# Reading a nanobody interface with a Flavobacterium DUF7738 protein

The starting design is a nanobody (VHH) modelled against a DUF7738 domain-containing protein from Flavobacterium.

Target sequence, possibly one domain of the protein: MKKFILLLLIAFSTSFYAQENTRVEFNKNSELMINASIINNETTFTKFVEIVGGQPELIKESKNGVKTYFYSKNGLVFKTNKDKLTMIGFNYNWDGDKSFPNTTFTGVVVIGTVQLDTNTTKEFMKKNDFLTFDNLFLELFAAKSKNTVIMVGYKNDKITQLGFEFQ

Starting nanobody: QVQLVESGGGLVQAGGSLRLSCTASGYTDGIKAMAWYRQAPGKERELVAAISDDGTINYADSVKGRFTISRDNTKNTVSLQMDSLKPEDTAVYYCNARESTHLFSDGRQFWGQGTQVTVSS

A model of the two together, with the target as the first chain:
């Protein structure tokens, strides 16, 4: 009886940790990786779901056929156009932007040597060793690395959302 | 539709001052923020200053302490007070209005036609 209950708890915890332990890395070669798999503008919905290990809870489609996929419990969103990834986004401190889930991203994001969390500031982001962020508007900043635009927002000098847009 | 009209540009000597004004008209209820951008010949357009409905203000590092953005009580007019002007401030200045202050929002942007500011040495 006790051993059977323990095995069930371990199995459930492993599945839950797989999504919570999603590791995202962006490096100097403009490679975006999720769980060590390269993610780019050729990534399909099926491949994305396989890499992150779970289905989105909500899917929205625009008139132009762009689909937006929400991992509403995990602070993660992505978009496809004609089944090709165009954007991936992560919420940290939600500021009312309904384009993002209102939950904090449950995994890890590393840009170069800088690991992000809900306490990430503009000054902390300057510690990356290869990206220069330019101010787009108010507290919105962007850096370009080859064909990828990295966008970050702040409120009260804390990160709100991070996004990668493939061009 | 929203229309933006800039005024107040001109020629001024270095160290002088100018005040730009921008008035929004049309269906302005959805505007959440307004900003000034500038573009010098051969350069990319850059943010100068922005102000939102919640009172958030941001300045480019190159103009901090010299420029002041303000918005009237109706929020239909934004002004840019430019003091201690330098020759490198010479550019076409554009008014911008946005229906959203968020990264990936579907909100619209609106642009004015621009006003020339020329700072002579």
């Amino acid at each position: 009886m006790k051993k059977f209950i323990l095995l069930l708890l371990i199995a459930f915890s492993t599945s839950f940790y797989a999504q919570e332990n999603t590791r995202v890395e962006f490096n100097k070669n403009s490679e975006l990786m999720i769980n060590a798999s390269i993610i780019n503008n050729e990534t399909t919905f099926t491949k994305f779901v396989e890499i992150v290990g779970g289905q989105p809870e909500l899917i929205k489609e625009s008139k132009n056929g762009v689909k937006t996929y929400f991992y509403s419990k995990n602070g993660l969103v992505f978009k496809t156009n004609k089944d090709k990834l165009t954007m991936i986004g992560f919420n940290y401190n939600w500021d009312g932007d309904k384009s993002f889930p209102n939950t904090t991203f449950t995994g890890v994001v590393v840009i170069g040597t800088v690991q992000l969390d809900t306490n990430t500031t503009k000054e902390f982001m300057k510690k990356n060793d290869f990206l220069t962020f330019d101010n787009l508007f108010l507290e919105l900043f962007a850096a370009k690395s080859k064909n990828t635009v990295i966008m970050v927002g702040y409120k009260n000098d804390k990160i709100t959302q991070l996004g990668f847009e493939f061009q | 539709q929203v229309q933006l009209v800039e005024s107040g540009g001109g020629l001024v000597q270095a160290g002088g001052s100018l005040r730009l004004s921008c008035t929004a008209s049309g269906y302005t209820d959805g505007i959440k923020a307004m900003a000034w951008y500038r573009q010098a010949p051969g350069k990319e357009r850059e943010l100068v200053a922005a102000i939102s409905d919640d009172g958030t203000i941001n300045y480019a590092d190159s103009v901090k302490g010299r420029f002041t953005i303000s918005r009237d009580n109706t929020k239909n007019t934004v002004s840019l007070q430019m003091d201690s002007l330098k020759p490198e401030d010479t550019a076409v200045y554009y008014c911008n209005a946005r229906e959203s202050t968020h990264l990936f929002s579907d909100g619209r942007q609106f642009w004015g036609q621009g006003t020339q500011v020329t700072v002579s040495s």

The structures and effects described here are unverified predictions from a computational model. Numbering is sequential along each chain, with no antibody scheme.

The binder surrounds target Phe137 with Ala33 and Ala35 (CDR1), Leu47 (framework), Ala50 (CDR2) and Arg98 (CDR3). Its Ala50, Ser52, Asn58 and Thr101 meet target Leu138, while framework Tyr37 hydrogen-bonds to the backbone of target Leu136. Further along CDR3, His102 touches target Asp97, and Leu103 and Phe104 rest on a largely nonpolar patch around target Met151.

Each candidate is built from, and compared with, the incumbent: the best design so far. Replacements are always in the binder.

## p.Thr101Ser and p.Phe104Leu

Which is predicted to bind more tightly, this candidate or the incumbent?

Prediction: The incumbent, by far. No reliable pose emerges. Both CDR3 side chains shrink: Thr101 loses a methyl beside target Leu138, and Phe104 loses its ring against target Met87, Phe100, Met151 and Gly163. Reduced packing is a plausible cause.

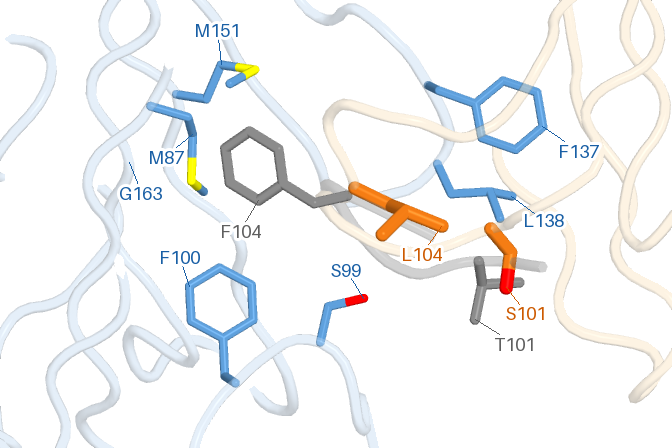
Replacements p.Thr101Ser and p.Phe104Leu (old side chains gray, new orange) with target Met87, Phe100, Leu138 and Met151 (blue). In every panel, a dashed line is a polar contact in that particular model; some don't hold up in repeat predictions, and the text doesn't count them.

## p.Arg98Asp and p.Phe104Met

Which way does modelled binding move with these CDR3 replacements?

Prediction: Sharply downward, with no dependable placement. Aspartate probably cannot cover target Phe137 as the long arginine does, and methionine lacks phenylalanine's flat face. Either could be responsible.

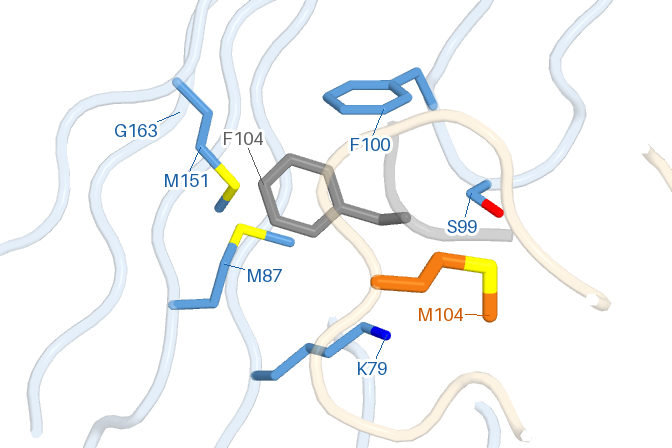
Replacement p.Phe104Met with target Met87, Phe100, Met151 and Gly163.

## p.Asn58Ser

Does this CDR2 replacement damage predicted binding?

Prediction: It doesn't; binding is stable, and the incumbent stays. Serine still touches target Leu138 but gives up asparagine's hydrogen bonds to that residue's backbone and to target Asn135. Those bonds apparently contribute little.

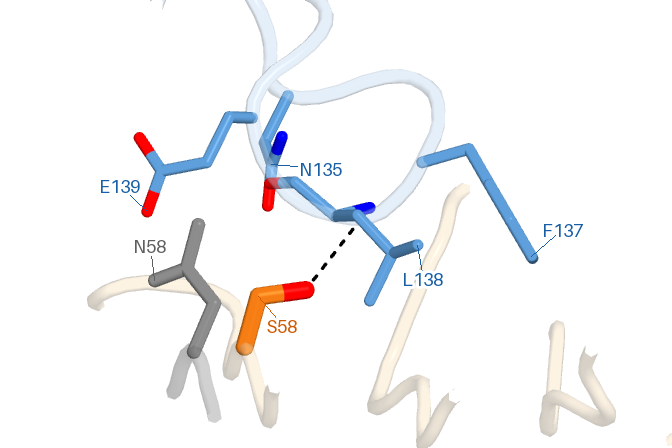
Replacement p.Asn58Ser with target Asn135, Leu138 and Glu139.

## p.Ala33Phe and p.Asn58His

Between this variant and the incumbent, which should bind more tightly?

Prediction: The incumbent, by a wide margin. The model cannot place the candidate with confidence. Rings replace smaller side chains against target Phe137 (position 33) and Leu138 (position 58), so either may cause crowding.

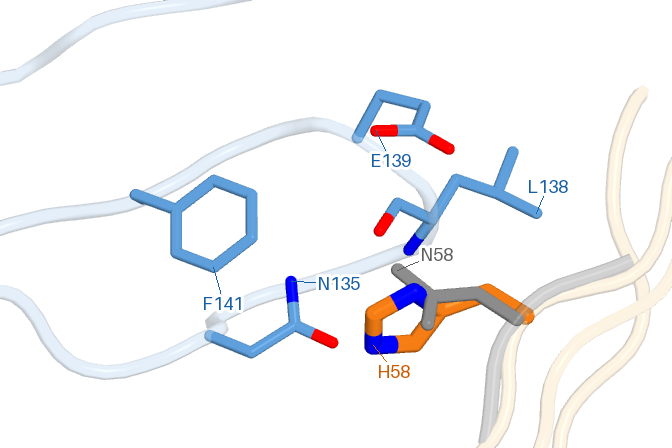
Replacement p.Asn58His, laid onto the earlier design's pose, with target Asn135, Leu138 and Glu139.

## p.Arg98Thr and p.Phe104Trp

In which direction do these replacements shift computed binding?

Prediction: Downward. Thr98 keeps contact with target Phe137. Trp104 reaches additional target residues, including Val77, Ile88 and Gly89, and its backbone hydrogen-bonds to target Ser99. However, it leaves target Gly163, and binder Leu47 loses target Asn135. Touching more residues need not mean fitting better.

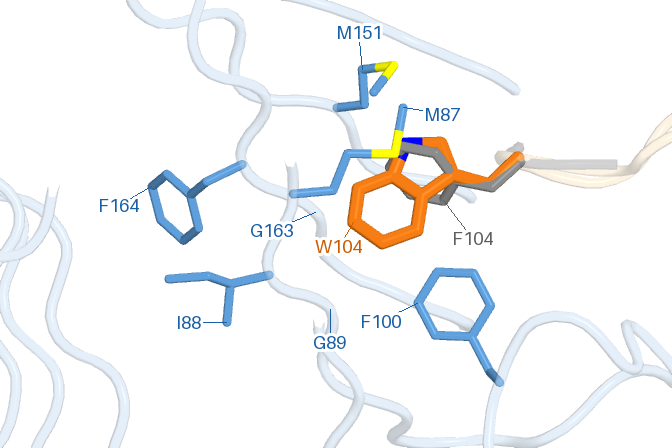
Replacement p.Phe104Trp with target Met87, Ile88, Gly89, Phe100 and Met151.

## p.Ser52Ala and p.Ser105Thr

Is this pair expected to harm binding?

Prediction: No; binding holds steady, and the incumbent remains. Ala52 only grazes target Leu138, where serine packed. In CDR3, position 105 brushes target Ser99 both before and after. Both changes seem peripheral.

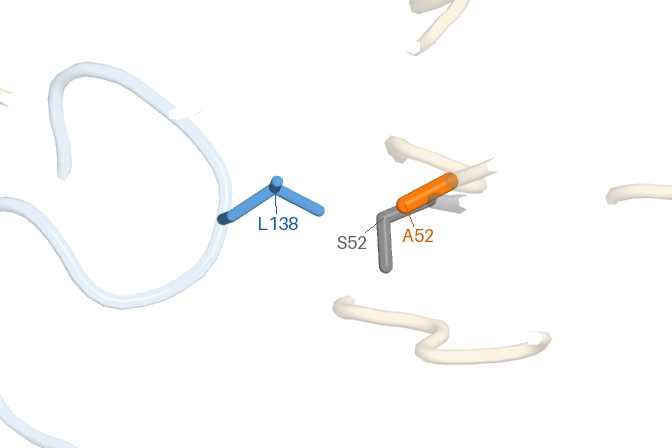
Replacement p.Ser52Ala with target Leu138.

## p.Ser52Asn

Which does the model favor, the asparagine variant or the incumbent?

Prediction: The incumbent. Asparagine makes only glancing contact with target Leu138. Alanine did likewise without an overall penalty, so lost packing is an incomplete explanation; a short, polar amide may sit poorly beside leucine.

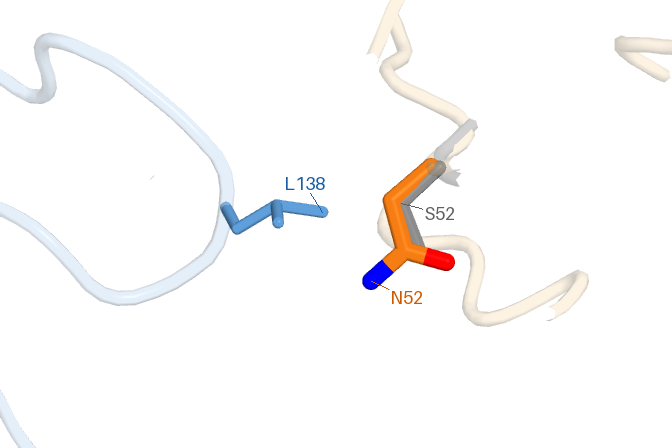
Replacement p.Ser52Asn with target Leu138, the old binder laid onto the new pose.

## p.Ser52Lys and p.Leu103Met

Where does predicted binding go with this pair?

Prediction: Upward, and the candidate becomes the incumbent. Lys52 maintains packing on target Leu138. Met103 retains leucine's contacts with target Leu140, Met151 and Gln161, and adds Phe100, Val152 and Leu162. Its flexible, unbranched chain may follow this surface better, though the replacements arrive together and share the credit.

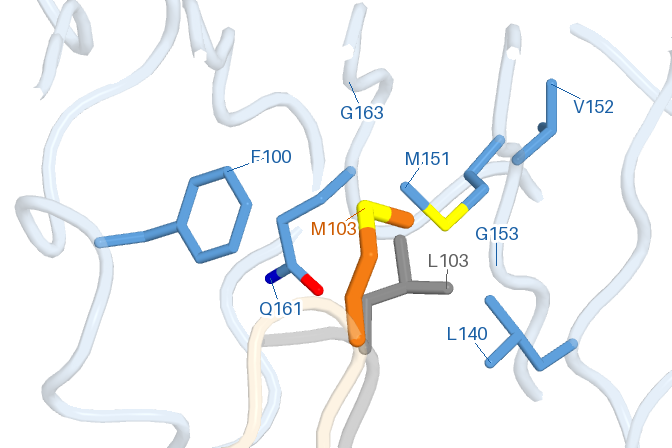
Replacement p.Leu103Met with target Phe100, Leu140, Met151, Val152 and Gln161.

## p.His102Glu

Does glutamate here weaken modelled binding?

Prediction: It doesn't; binding improves, giving a new incumbent. Like histidine, Glu102 touches target Asp97, now bringing like charges together, which is normally unfavorable. Nearby, however, the backbone of binder Met103 gains a hydrogen bond to target Asp97, binder Phe104 reaches target Val77, and binder Asp106 forms a salt bridge with target Lys79. A better-seated CDR3 may outweigh the repulsion.

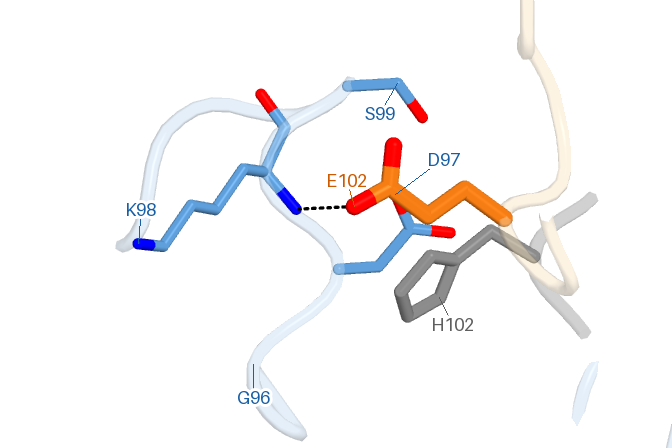
Replacement p.His102Glu with target Asp97, Lys98 and Ser99.

## p.Phe104Asp

Which has the stronger computed binding, this candidate or the incumbent?

Prediction: The incumbent, decisively. The candidate finds no convincing pose. Phe104 now lies against target Val77, Met87, Ile88, Gly89, Phe100, Met151 and Gly163, with its backbone hydrogen-bonded to target Lys79 and Ser99. Aspartate probably underfills this pocket while putting a charge in oily surroundings.

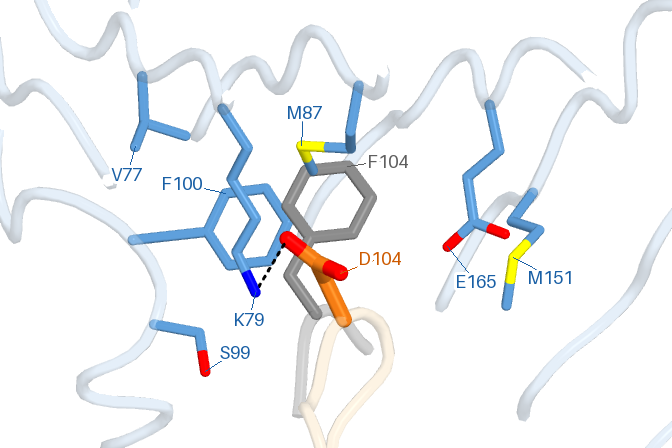
Replacement p.Phe104Asp with target Val77, Lys79, Met87, Phe100 and Met151.

## p.Gly30Ser and p.Asn58Ser

Which direction does expected binding take?

Prediction: Upward, and both replacements carry forward. Position 30, in CDR1, has no lasting target contact with either residue, and position 58 packs on target Leu138 before and after. The contacts do not explain the gain. Although p.Asn58Ser was neutral earlier, the background has changed, so neither replacement can claim it.

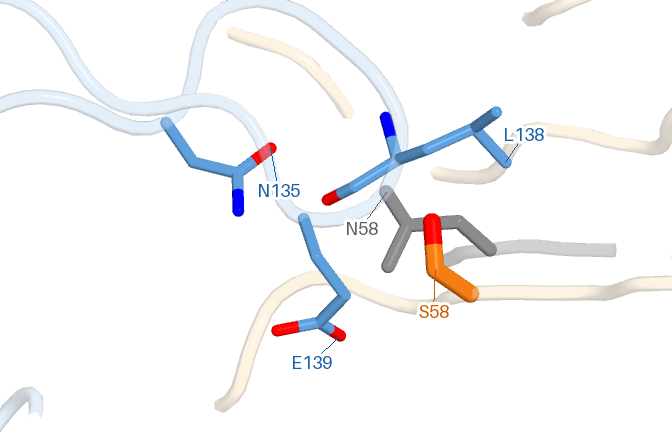
Replacement p.Asn58Ser with target Asn135, Leu138 and Glu139.

## p.Met103Glu and p.Asp106Ala

Do these CDR3 replacements hurt predicted binding?

Prediction: They do, severely, leaving no trustworthy pose. Glutamate puts a charge where methionine meets target Phe100, Leu140, Met151 and Val152. Alanine removes an acid that only skims target Lys79 in this incumbent. Position 103 is the likelier cause, but is not tested alone.

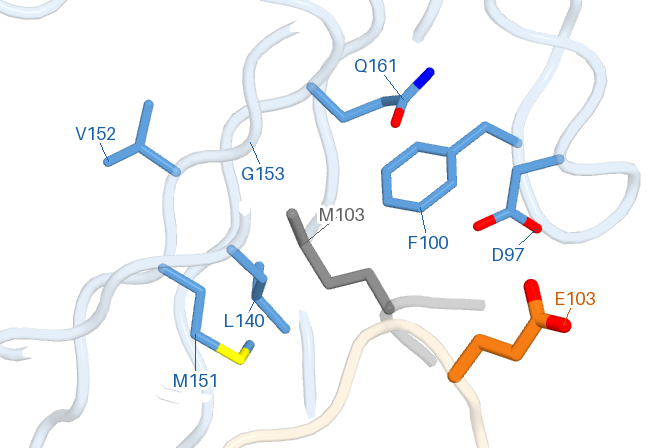
Replacement p.Met103Glu with target Asp97, Phe100, Leu140, Met151 and Val152.

## p.Thr101Ser and p.Phe104Leu on the current incumbent

In this background, does the model prefer the candidate or the incumbent?

Prediction: The incumbent, by far. Ser101 keeps target Phe137 but loses Leu138. Leu104 keeps target Met87, Phe100 and its backbone bond to Lys79, but loses the rest of the pocket and the bond to target Ser99. The smaller side chains appear to leave both patches underfilled.

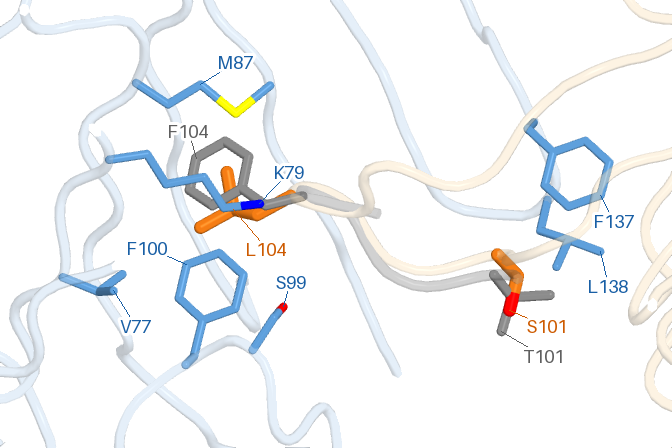
Replacements p.Thr101Ser and p.Phe104Leu with target Val77, Met87, Phe100, Phe137 and Leu138.

## p.Lys52Arg and p.Arg98Leu

How does computed binding shift with this pair?

Prediction: Downward. Arg52 scarcely reaches target Leu138, which lysine packed against, while Leu98 adds Leu138 to its Phe137 contact. Binder Ala33 and Ala35 lose target Phe137, and binder Tyr37 switches its hydrogen bond from the backbone of target Leu136 to that of Leu138. The nanobody seems to slip, a cost that new contacts from its Leu47 and Met103 do not offset.

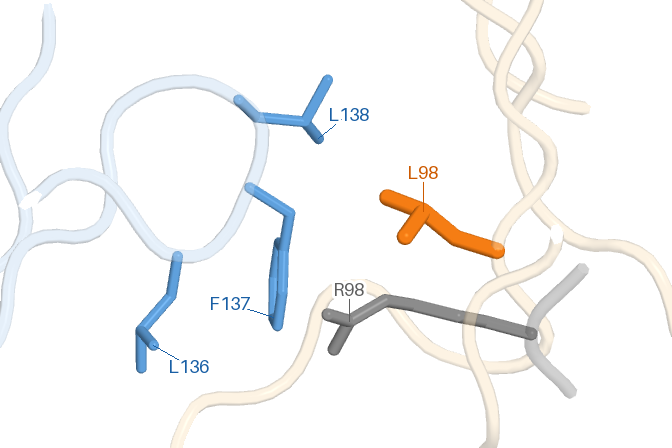
Replacement p.Arg98Leu with target Leu136, Phe137 and Leu138.

## p.Ala50Leu and p.Arg98Ser

Does modelled binding suffer with these replacements?

Prediction: It does, heavily. Leu50 keeps target Leu138 but loses Phe137, and Ser98 makes only faint contact with either. Binder Ala33 and Ala35 again lose target Phe137, and Tyr37 switches partners as before, while binder Gln109 now meets that ring. Both slipped candidates lack Arg98, suggesting it helps seat target Phe137, although Thr98 showed no such slip.

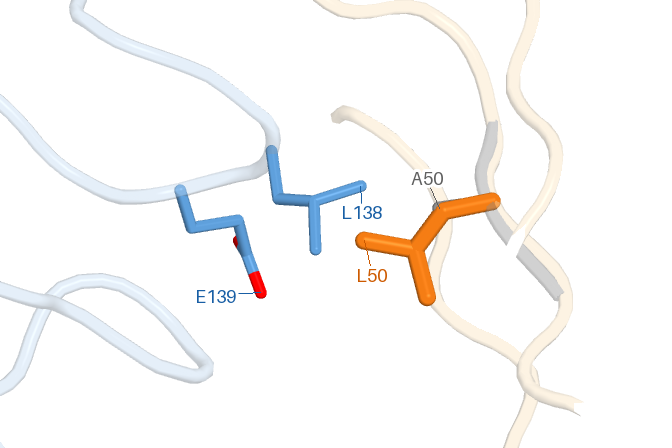
Replacement p.Ala50Leu with target Leu138 and Glu139, the old binder laid onto the new pose.

## p.Lys52Ser and p.Ser58Thr

Which is expected to bind more tightly, this CDR2 variant or the incumbent?

Prediction: Neither; they look equivalent, so the incumbent stays. Ser52 loosens contact with target Leu138, Thr58 keeps it and adds target Glu139, and binder Phe104 loses its backbone bond to target Ser99. Lys52 looks dispensable, unless threonine compensates.

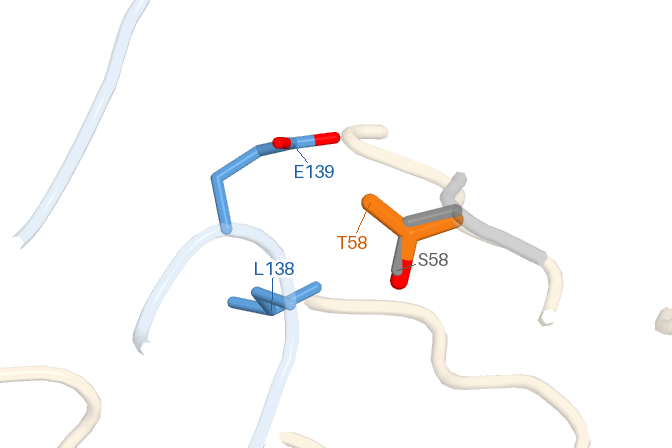
Replacement p.Ser58Thr with target Leu138 and Glu139.

## p.Ala35Arg and p.Glu102Arg

Which way do these arginines move predicted binding?

Prediction: Steeply downward, with no credible pose. Arg102 could in principle attract target Asp97, which glutamate repels, but it may also unsettle CDR3. Arg35 puts a long, charged chain where alanine fits against target Phe137. Their effects cannot be separated.

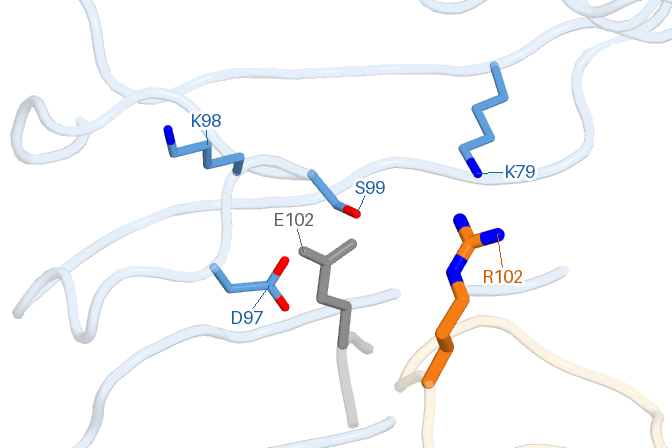
Replacement p.Glu102Arg with target Lys79, Asp97, Lys98 and Ser99.

## The best design and what the target wants

Final nanobody: QVQLVESGGGLVQAGGSLRLSCTASGYTDSIKAMAWYRQAPGKERELVAAIKDDGTISYADSVKGRFTISRDNTKNTVSLQMDSLKPEDTAVYYCNARESTEMFSDGRQFWGQGTQVTVSS

The overall best carries p.Gly30Ser, p.Ser52Lys, p.Asn58Ser, p.His102Glu and p.Leu103Met. It is predicted to bind far better than the start, with a confidently modelled interface.

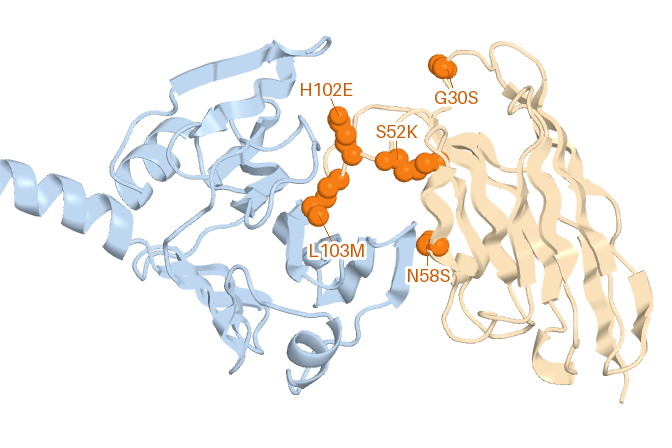
The final complex, with the target pale blue, the binder pale orange and side chains that differ from the start as orange spheres.

The predictions favor nonpolar side chains at binder positions 103 and 104: flexible methionine along target Leu140, Met151 and Val152, and phenylalanine in the pocket lined by target Val77, Met87 and Phe100. Every candidate replacing Phe104 fares worse, though only aspartate is tested alone. Glutamate is favored at binder position 102 despite neighboring target Asp97.

Around target Phe137 and Leu138, the predictions favor keeping small alanines at binder positions 33, 35 and 50, with Arg98 and Thr101 completing the enclosure and Tyr37 bonded to the backbone of target Leu136. This evidence comes from paired replacements, so it is less certain. Binder positions 52 and 58 are more forgiving, accepting lysine, serine or alanine at the former and serine, threonine or asparagine at the latter.

The model suggests avoiding acids at binder positions 103 and 104, asparagine at 52, and added bulk around target Phe137.